# Nanobody variants against secondary thiamine-phosphate synthase enzyme

Target, secondary thiamine-phosphate synthase enzyme from unclassified Chloroflexota: MVQTQTITLDSDGGFATINVTDPLRELLAASGIRAGLATVYYQHTTGGVLVTEQEAGVLADLEDVLQELIPVERDYRHHLRAVDFNGHAHIRAALFGPSVTIPVADGQLLLGRYQEILVLDMQTERAPRSVVLQILGE

Starting nanobody, numbered sequentially: QVQLVESGGGLVQVGGSLRLSCVVSGSDFDEAVGGWYRQAPGKRREMVADINRLGGTRYAGSVKGRFTISRDNAKKTSYLQMNNVKPEDTGVYYCRLLDEDYYWGQGTQVTVSS

Predicted structure:
């Protein structure tokens, strides 16, 4: 059995985090699936999906470390060939990856107490973003 | 033999406007990223604005909403329109061209007075 939902999230860009844990739980509950895999997939090349603690200090530390390693202000070769000055977003996104997978058992996501599923959007302007939620199981 | 010549610098009052120009010769201007950088006394040279061949732009946070970069490929010229200038905008403004290599102008002084 496969249940799929695509949701549109309004995002400011820059370094925007959007929690999608509850939307995924709602899809799981509506699906009737009790055991399997749940996937969150970000349908853009300028952000990713992570499972982390949603705590203001951790998120600030993440932004600071990304700025140190993959700065916004760097001259990326992408800027010679594309309209957006978003080379940092592409490189950061490639390192995160566009998806996570969460085990499902007893009708529940097997998340630890402090684990939240966050979409991270690093594109340079505000726009709607597309996220796919998919559950495969029985 | 790539040459970048800035013009339009000078004295401007706080809240005023100034337009800088950079004429480029000896390069494929149309394919390059044009830019403006500045250096205030005692500070490092910093990016002010960039514009790529497709018209995409980026700005330093300190100037966003006040400065506008543009380009005229027919005249091989990039422009920096500086509006609502502040004392902290004082410095030497350098035109930059980026393709496979970096090219810099000689700089033009902008002084913001109260």
């Amino acid at each position: 059995m496969v249940q799929t939902q695509t949701i549109t999230l309004d995002s400011d860009g820059g370094f925007a985090t959007i929690n999608v844990t509850d939307p995924l739980r709602e899809l799981l509950a509506a699906s009737g699936i009790r055991a399997g895999l749940a996937t969150v997939y970000y349908q853009h090349t300028t952000g990713g999906v992570l499972v982390t603690e949603q705590e203001a200090g951790v998120l600030a530390d993440l932004e600071d470390v990304l700025q140190e390693l993959i700065p916004v202000e760097r001259d990326y070769r992408h800027h010679l060939r594309a309209v957006d000055f978003n080379g940092h977003a592409h490189i950061r996104a490639a390192l995160f990856g566009p998806s996570v997978t969460i085990p499902v058992a007893d009708g529940q996501l097997l998340l630890g107490r402090y684990q939240e599923i966050l979409v991270l959007d690093m594109q340079t302007e505000r726009a709607p973003r597309s996220v796919v939620l998919q559950i495969l199981g029985e | 033999q790539v040459q970048l010549v800035e013009s339009g610098g000078g004295l401007v009052q706080v809240g005023g406007s100034l337009r800088l120009s950079c004429v480029v010769s000896g390069s494929d201007f149309d394919e390059a990223v044009g830019g403006w950088y500045r250096q205030a006394p005692g500070k490092r040279r910093e990016m002010v604005a960039d514009i790529n061949r497709l018209g995409g732009t980026r700005y330093a946070g300190s100037v966003k909403g006040r400065f506008t970069i543009s380009r005229d490929n027919a005249k091989k010229t990039s422009y920096l329109q500086m509006n609502n200038v502040k004392p902290e905008d004082t410095g030497v403004y350098y035109c930059r061209l980026l393709d496979e290599d970096y090219y810099w102008g000689q700089g033009t002084q902008v002084t913001v007075s109260s």

All structures and binding effects were computed rather than measured, each outcome reflecting how a predicted interface was rated.

## 1. Leu54→Pro, Arg58→Ile

These CDR2 mutations were predicted to impair binding severely. In the parent, the starting nanobody, Leu54 lay against target Ala82 and Val83. Arg58 hydrogen-bonded to the target backbone at Val72–Arg74, formed a salt bridge with Asp75 and touched Phe85. Isoleucine cannot make those polar bonds, and proline may have distorted the loop. The variant could not be placed reliably.

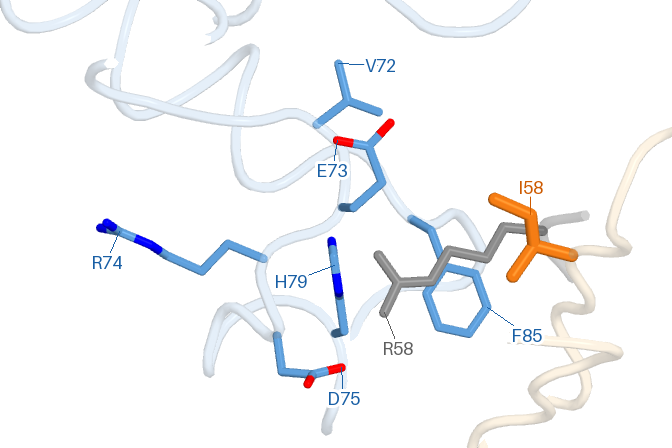
Arg58→Ile near target Val72–Asp75 and Phe85, with the old side chain gray, the new one orange and target residues blue. In every panel, a dashed line is a polar contact in that particular model; some don't hold up in repeat predictions, and the text doesn't count them.

## 2. Val33→Ala, Gly56→Ile

This variant scored far below the parent and had no dependable pose. Val33 in CDR1 had rested on target Phe85, while Gly56 in CDR2 only grazed Val83 and Phe85. Alanine may have left the aromatic ring poorly covered, or isoleucine may have crowded it.

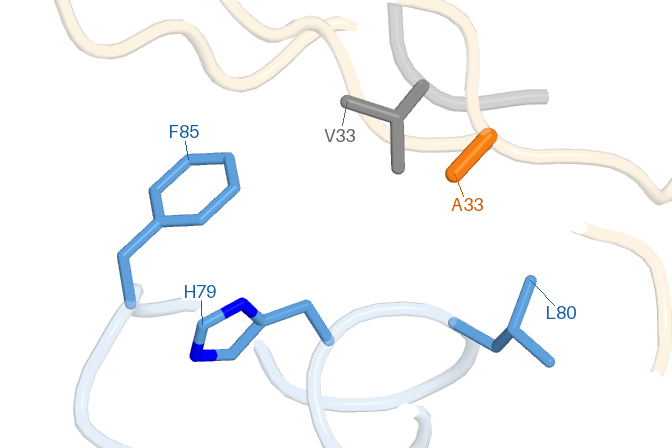
Val33→Ala with target His79, Leu80 and Phe85.

## 3. Asp50→Asn, Tyr102→Ile

Predicted binding was essentially unchanged, and the parent was kept. In CDR2, Asn50 preserved packing against target Phe85 while removing a negative charge near target Asp75. In CDR3, Ile102 lost tyrosine's hydrogen bond to Asp75 and found no lasting contact. The effects may have cancelled, or both may have been small.

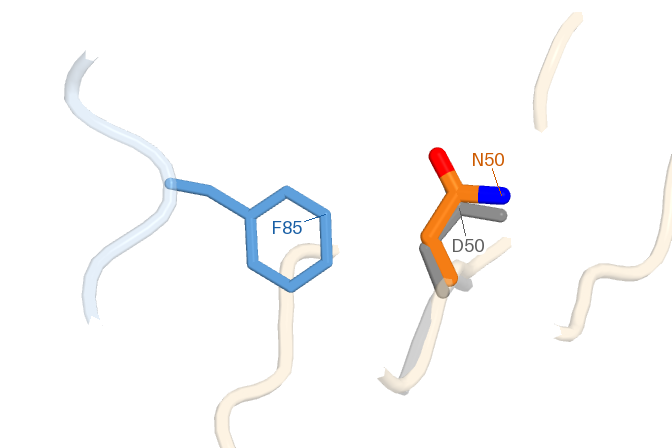
Asp50→Asn beside target Phe85.

## 4. Arg53→Ile, Gly56→Tyr

Together these CDR2 mutations were predicted to destabilize the complex greatly. Arg53 had hydrogen-bonded to the backbone of target Leu80, which an isoleucine side chain cannot do. Tyrosine added a large ring near target Val83 and Phe85. Without a trustworthy pose, either remained a possible cause.

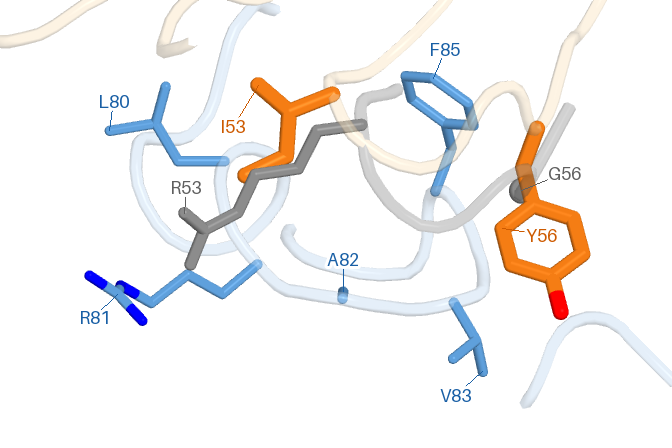
Arg53→Ile and Gly56→Tyr with target Leu80–Val83 and Phe85.

## 5. Asn52→Asp, Gly56→Lys

Predicted binding was far weaker with this CDR2 pair, and no clear pose emerged. Asn52 had hydrogen-bonded to the target backbone at His79, Ala82 and Val83 while touching Phe85. Aspartate has a similar shape but lacks the amide donor, probably a poor match for backbone carbonyls. Lys56 also added bulk and charge.

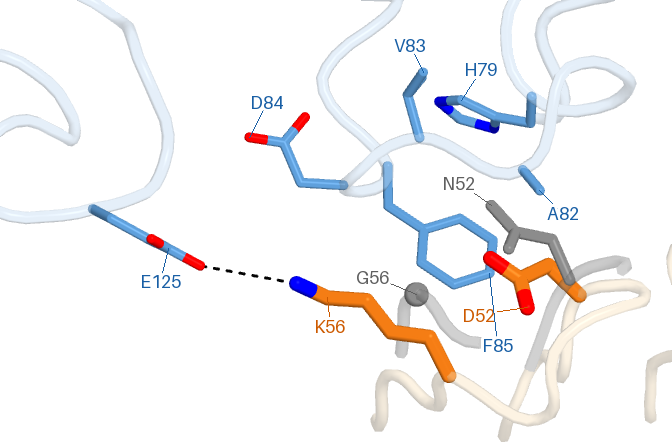
Asn52→Asp and Gly56→Lys near target His79, Ala82–Phe85 and Glu125.

## 6. Val33→Ala, Asp99→Gly

Shortening both side chains was predicted to weaken binding sharply, leaving the nanobody's placement uncertain. Asp99 in CDR3 had only brushed target Leu80, but glycine could have loosened that loop. Losing valine's packing against target Phe85 was also a plausible cause.

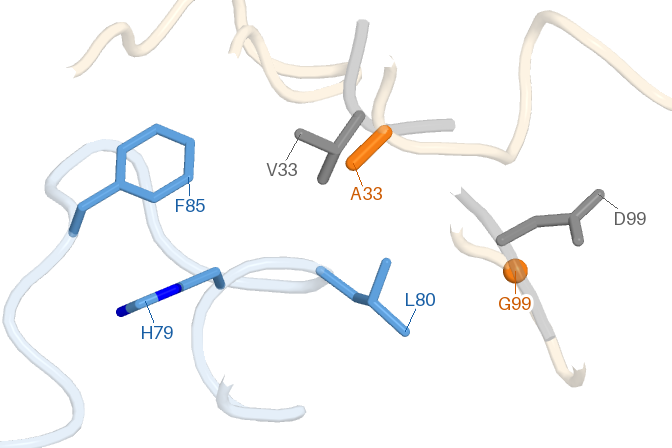
Val33→Ala and Asp99→Gly with target His79, Leu80 and Phe85.

## 7. Asn52→Ile, Arg58→Tyr

The variant scored far below the parent, without a reliable pose. Both original CDR2 residues had hydrogen-bonded to the target backbone. Isoleucine's side chain is nonpolar, and tyrosine cannot form a salt bridge with target Asp75, so much of that polar network was probably lost.

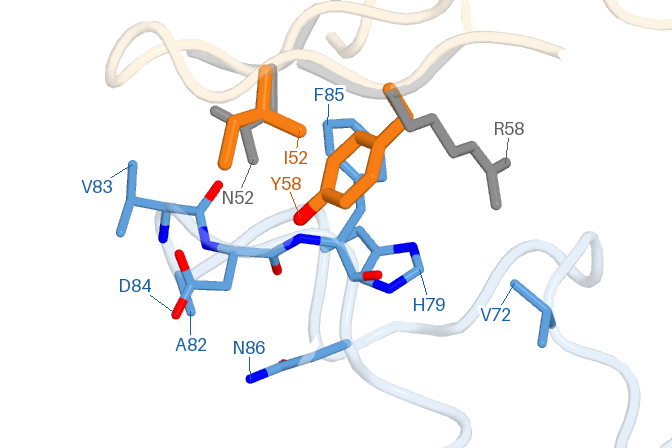
Asn52→Ile and Arg58→Tyr, laid onto the parent's pose, with target Val72, His79 and Ala82–Asn86.

## 8. Val33→Leu, Gly56→Ala

These mutations were predicted to impair binding. Each added a single carbon near target Phe85, which Val33 had contacted and Gly56 had skimmed. This suggested little spare room around the ring, although the pose was too uncertain to show a clash.

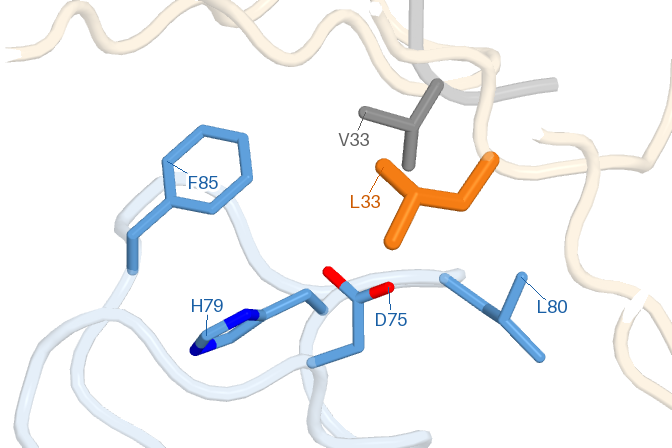
Val33→Leu with target Asp75, His79, Leu80 and Phe85.

## 9. Val33→Ile, Asn52→Tyr

Predicted binding fell steeply, and no convincing placement was found. Both parent residues had touched target Phe85. Tyrosine was probably too large to reproduce asparagine's bonds to the target backbone, though isoleucine's extra carbon could also have contributed.

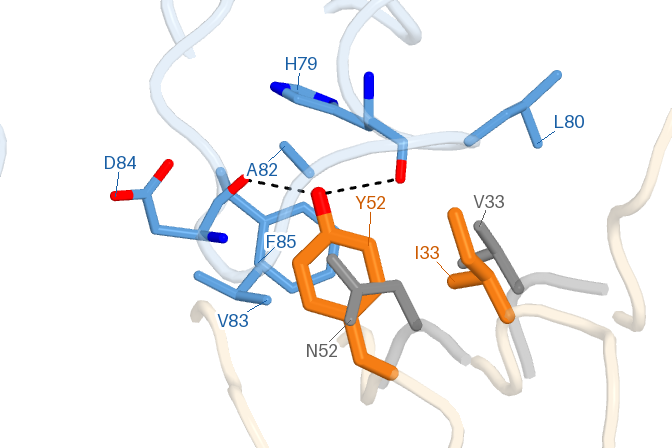
Val33→Ile and Asn52→Tyr near target His79, Leu80 and Ala82–Phe85.

## 10. Asn52→Tyr, Arg58→Gly

This pair was predicted to destabilize the complex severely. Glycine removed the side chain that had engaged target Val72–Asp75, while tyrosine replaced the amide facing target His79, Ala82 and Val83. Losing both anchors could explain why the pose was unresolved.

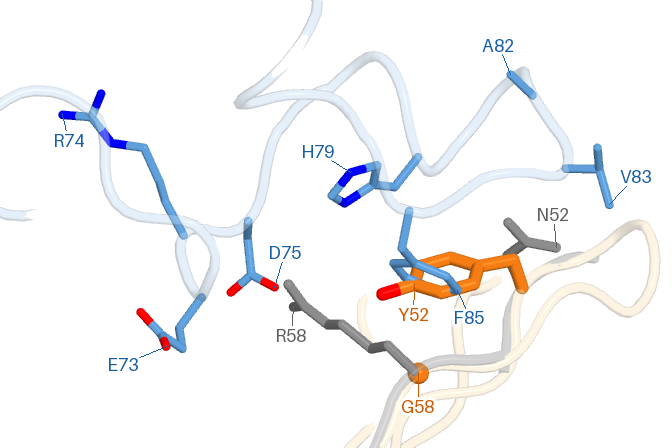
Asn52→Tyr and Arg58→Gly, superimposed on the parent's pose, with target Glu73–Asp75, His79, Ala82, Val83 and Phe85.

## 11. Val33→Ala, Glu100→Tyr

This variant also scored far below the parent and lacked a credible pose. Glu100 in CDR3 had made no persistent target contact. The recurring drop in variants carrying Ala33 suggested that valine's fit against target Phe85 mattered, though that mutation was never tested alone.

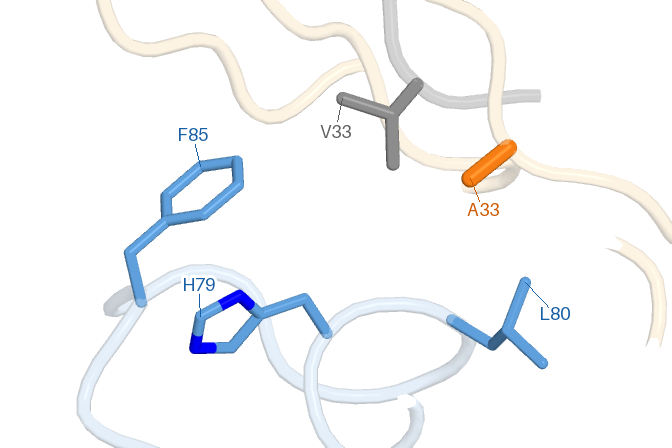
Val33→Ala beside target His79, Leu80 and Phe85.

## 12. Leu54→Phe, Arg96→Lys

These mutations were predicted to improve binding, and the variant became the parent. Phe54 in CDR2 kept the contacts with target Ala82 and Val83. Lys96 in CDR3 retained the salt bridge to target Asp75 and added packing against it.

Elsewhere, binder Val33 gained contact with target His79, and framework Met47 and Arg58 with target Glu73. Binder Asn52 lost its hydrogen bond to His79, Tyr102 its bond to the Asp75 side chain, and Leu98 its packing against Asp75. Better overall packing may have outweighed these losses, but neither mutation could be credited separately.

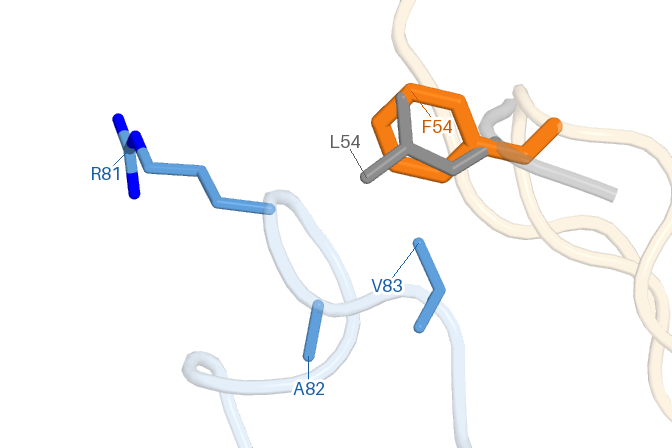
Leu54→Phe with target Arg81, Ala82 and Val83.

## 13. Asn52→Leu, Phe54→Arg

Predicted binding was weaker than the new parent's. Leu52 touched target His79 and Val83–Phe85 but lost the backbone hydrogen bonds to Ala82 and Val83. Arg54 made no lasting contact in place of phenylalanine's. CDR3 contacts also shifted, with Leu98 moving from target Leu80 to Asp75. The target seemed to prefer a polar partner at 52 and a nonpolar one at 54.

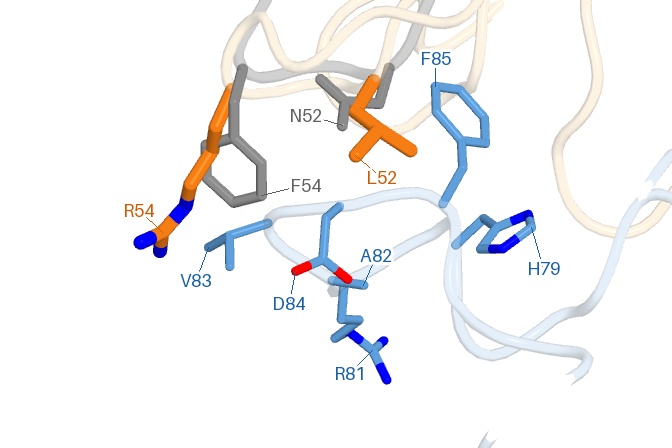
Asn52→Leu and Phe54→Arg with target His79 and Arg81–Phe85.

## 14. Leu98→Trp, Tyr102→Met

This CDR3 pair was predicted to stabilize the complex and was carried forward alongside Phe54 and Lys96. Where Leu98 had touched target Leu80, Trp98 spread across Asp75, Tyr76, Arg77 and Leu80. Met102 only grazed target Asp75, giving up tyrosine's packing and hydrogen bond to that residue's backbone.

Binder Glu100 exchanged a backbone hydrogen bond to target Arg77 for packing and a salt bridge. Binder Asn52 regained its bond to His79, while Val33 and Lys96 lost packing against target Leu80 and Asp75, respectively. The broad indole plausibly helped, though methionine may have made room for it.

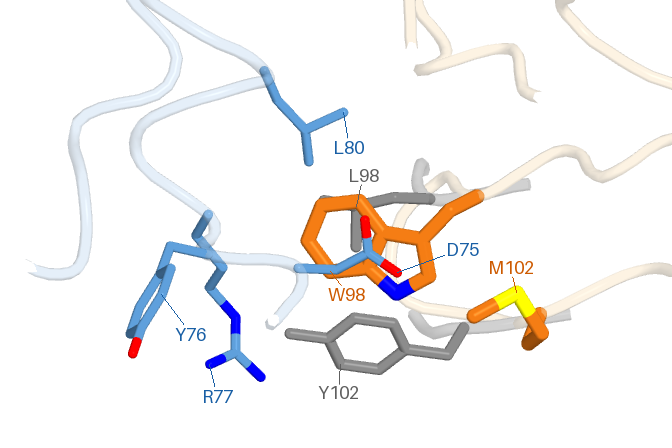
Leu98→Trp and Tyr102→Met with target Asp75–Arg77 and Leu80.

## 15. Phe54→Leu, Arg58→Phe

The variant scored below the updated parent. Leu54 still met target Ala82 and Val83 but no longer reached Arg81. Phe58 lay against target Val72 and Phe85, without arginine's backbone hydrogen bonds or Asp75 salt bridge. Nonpolar packing apparently could not compensate, even with binder Arg53 bonding again to the backbone of target Leu80.

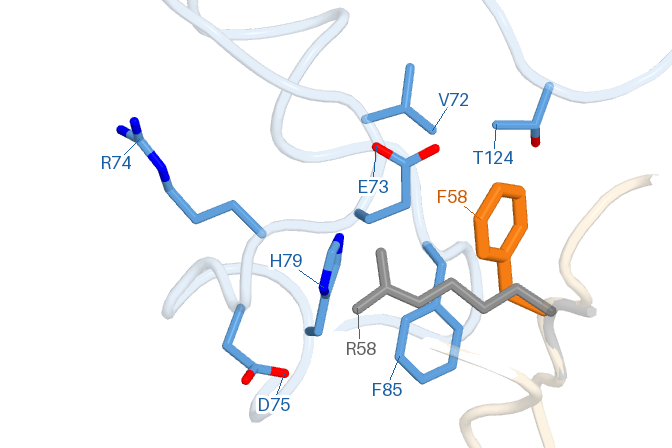
Arg58→Phe near target Val72–Asp75, His79, Phe85 and Thr124.

## 16. Gly56→Leu, Thr57→Ile

These adjacent CDR2 mutations were predicted to impair binding greatly. Leu56 reached target Asp84, while Ile57, like threonine, only brushed Phe85. Binder Val33 lost its packing against target His79, Asn52 its hydrogen bond there, and Phe54 its contact with Arg81. Binder Tyr37 and Met102 gained contacts with target Asp75, suggesting that the added bulk had tilted the nanobody.

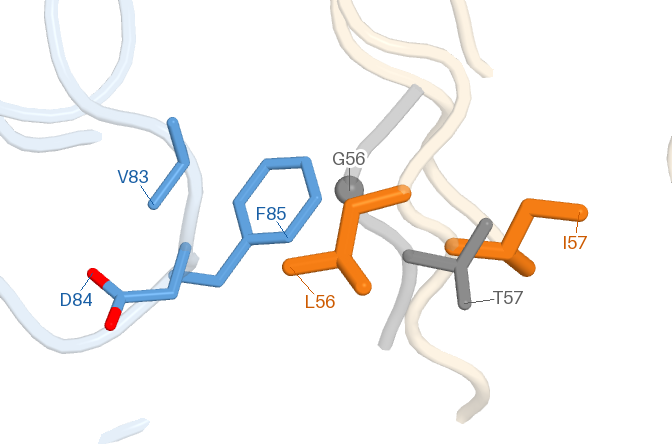
Gly56→Leu and Thr57→Ile with target Val83–Phe85.

## Final design

Variant 14 was the best overall, carrying Leu54→Phe, Arg96→Lys, Leu98→Trp and Tyr102→Met. Its predicted binding was far stronger than the starting nanobody's, and its interface was modelled with moderate confidence.

Final sequence: QVQLVESGGGLVQVGGSLRLSCVVSGSDFDEAVGGWYRQAPGKRREMVADINRFGGTRYAGSVKGRFTISRDNAKKTSYLQMNNVKPEDTGVYYCKLWDEDMYWGQGTQVTVSS

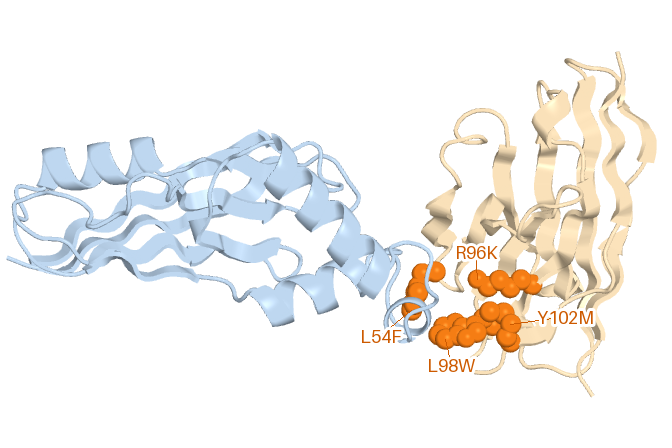
The final complex, with the target pale blue, the binder pale orange and side chains differing from the start as orange spheres.

## What the predictions favored

The predictions favored polar CDR2 anchors against the target's loop backbone: a compact amide at 52 for His79, Ala82 and Val83, and arginine at 58 for Val72–Arg74 and the charge of Asp75. Around these, they favored valine at 33 against target Phe85 and an aromatic ring at 54 over target Arg81–Val83. In CDR3, the preferred design placed a positive charge at 96 by target Asp75, a broad aromatic at 98 across Asp75–Arg77 and Leu80, and glutamate at 100 by Arg77.

Every variant that replaced binder Val33, Asn52 or Arg58, or added a side chain at Gly56, had weaker predicted binding. Because mutations always came in pairs, individual roles remained inferences, but the predictions argued against resizing Val33, crowding position 56 or trading the polar anchors for hydrophobic bulk.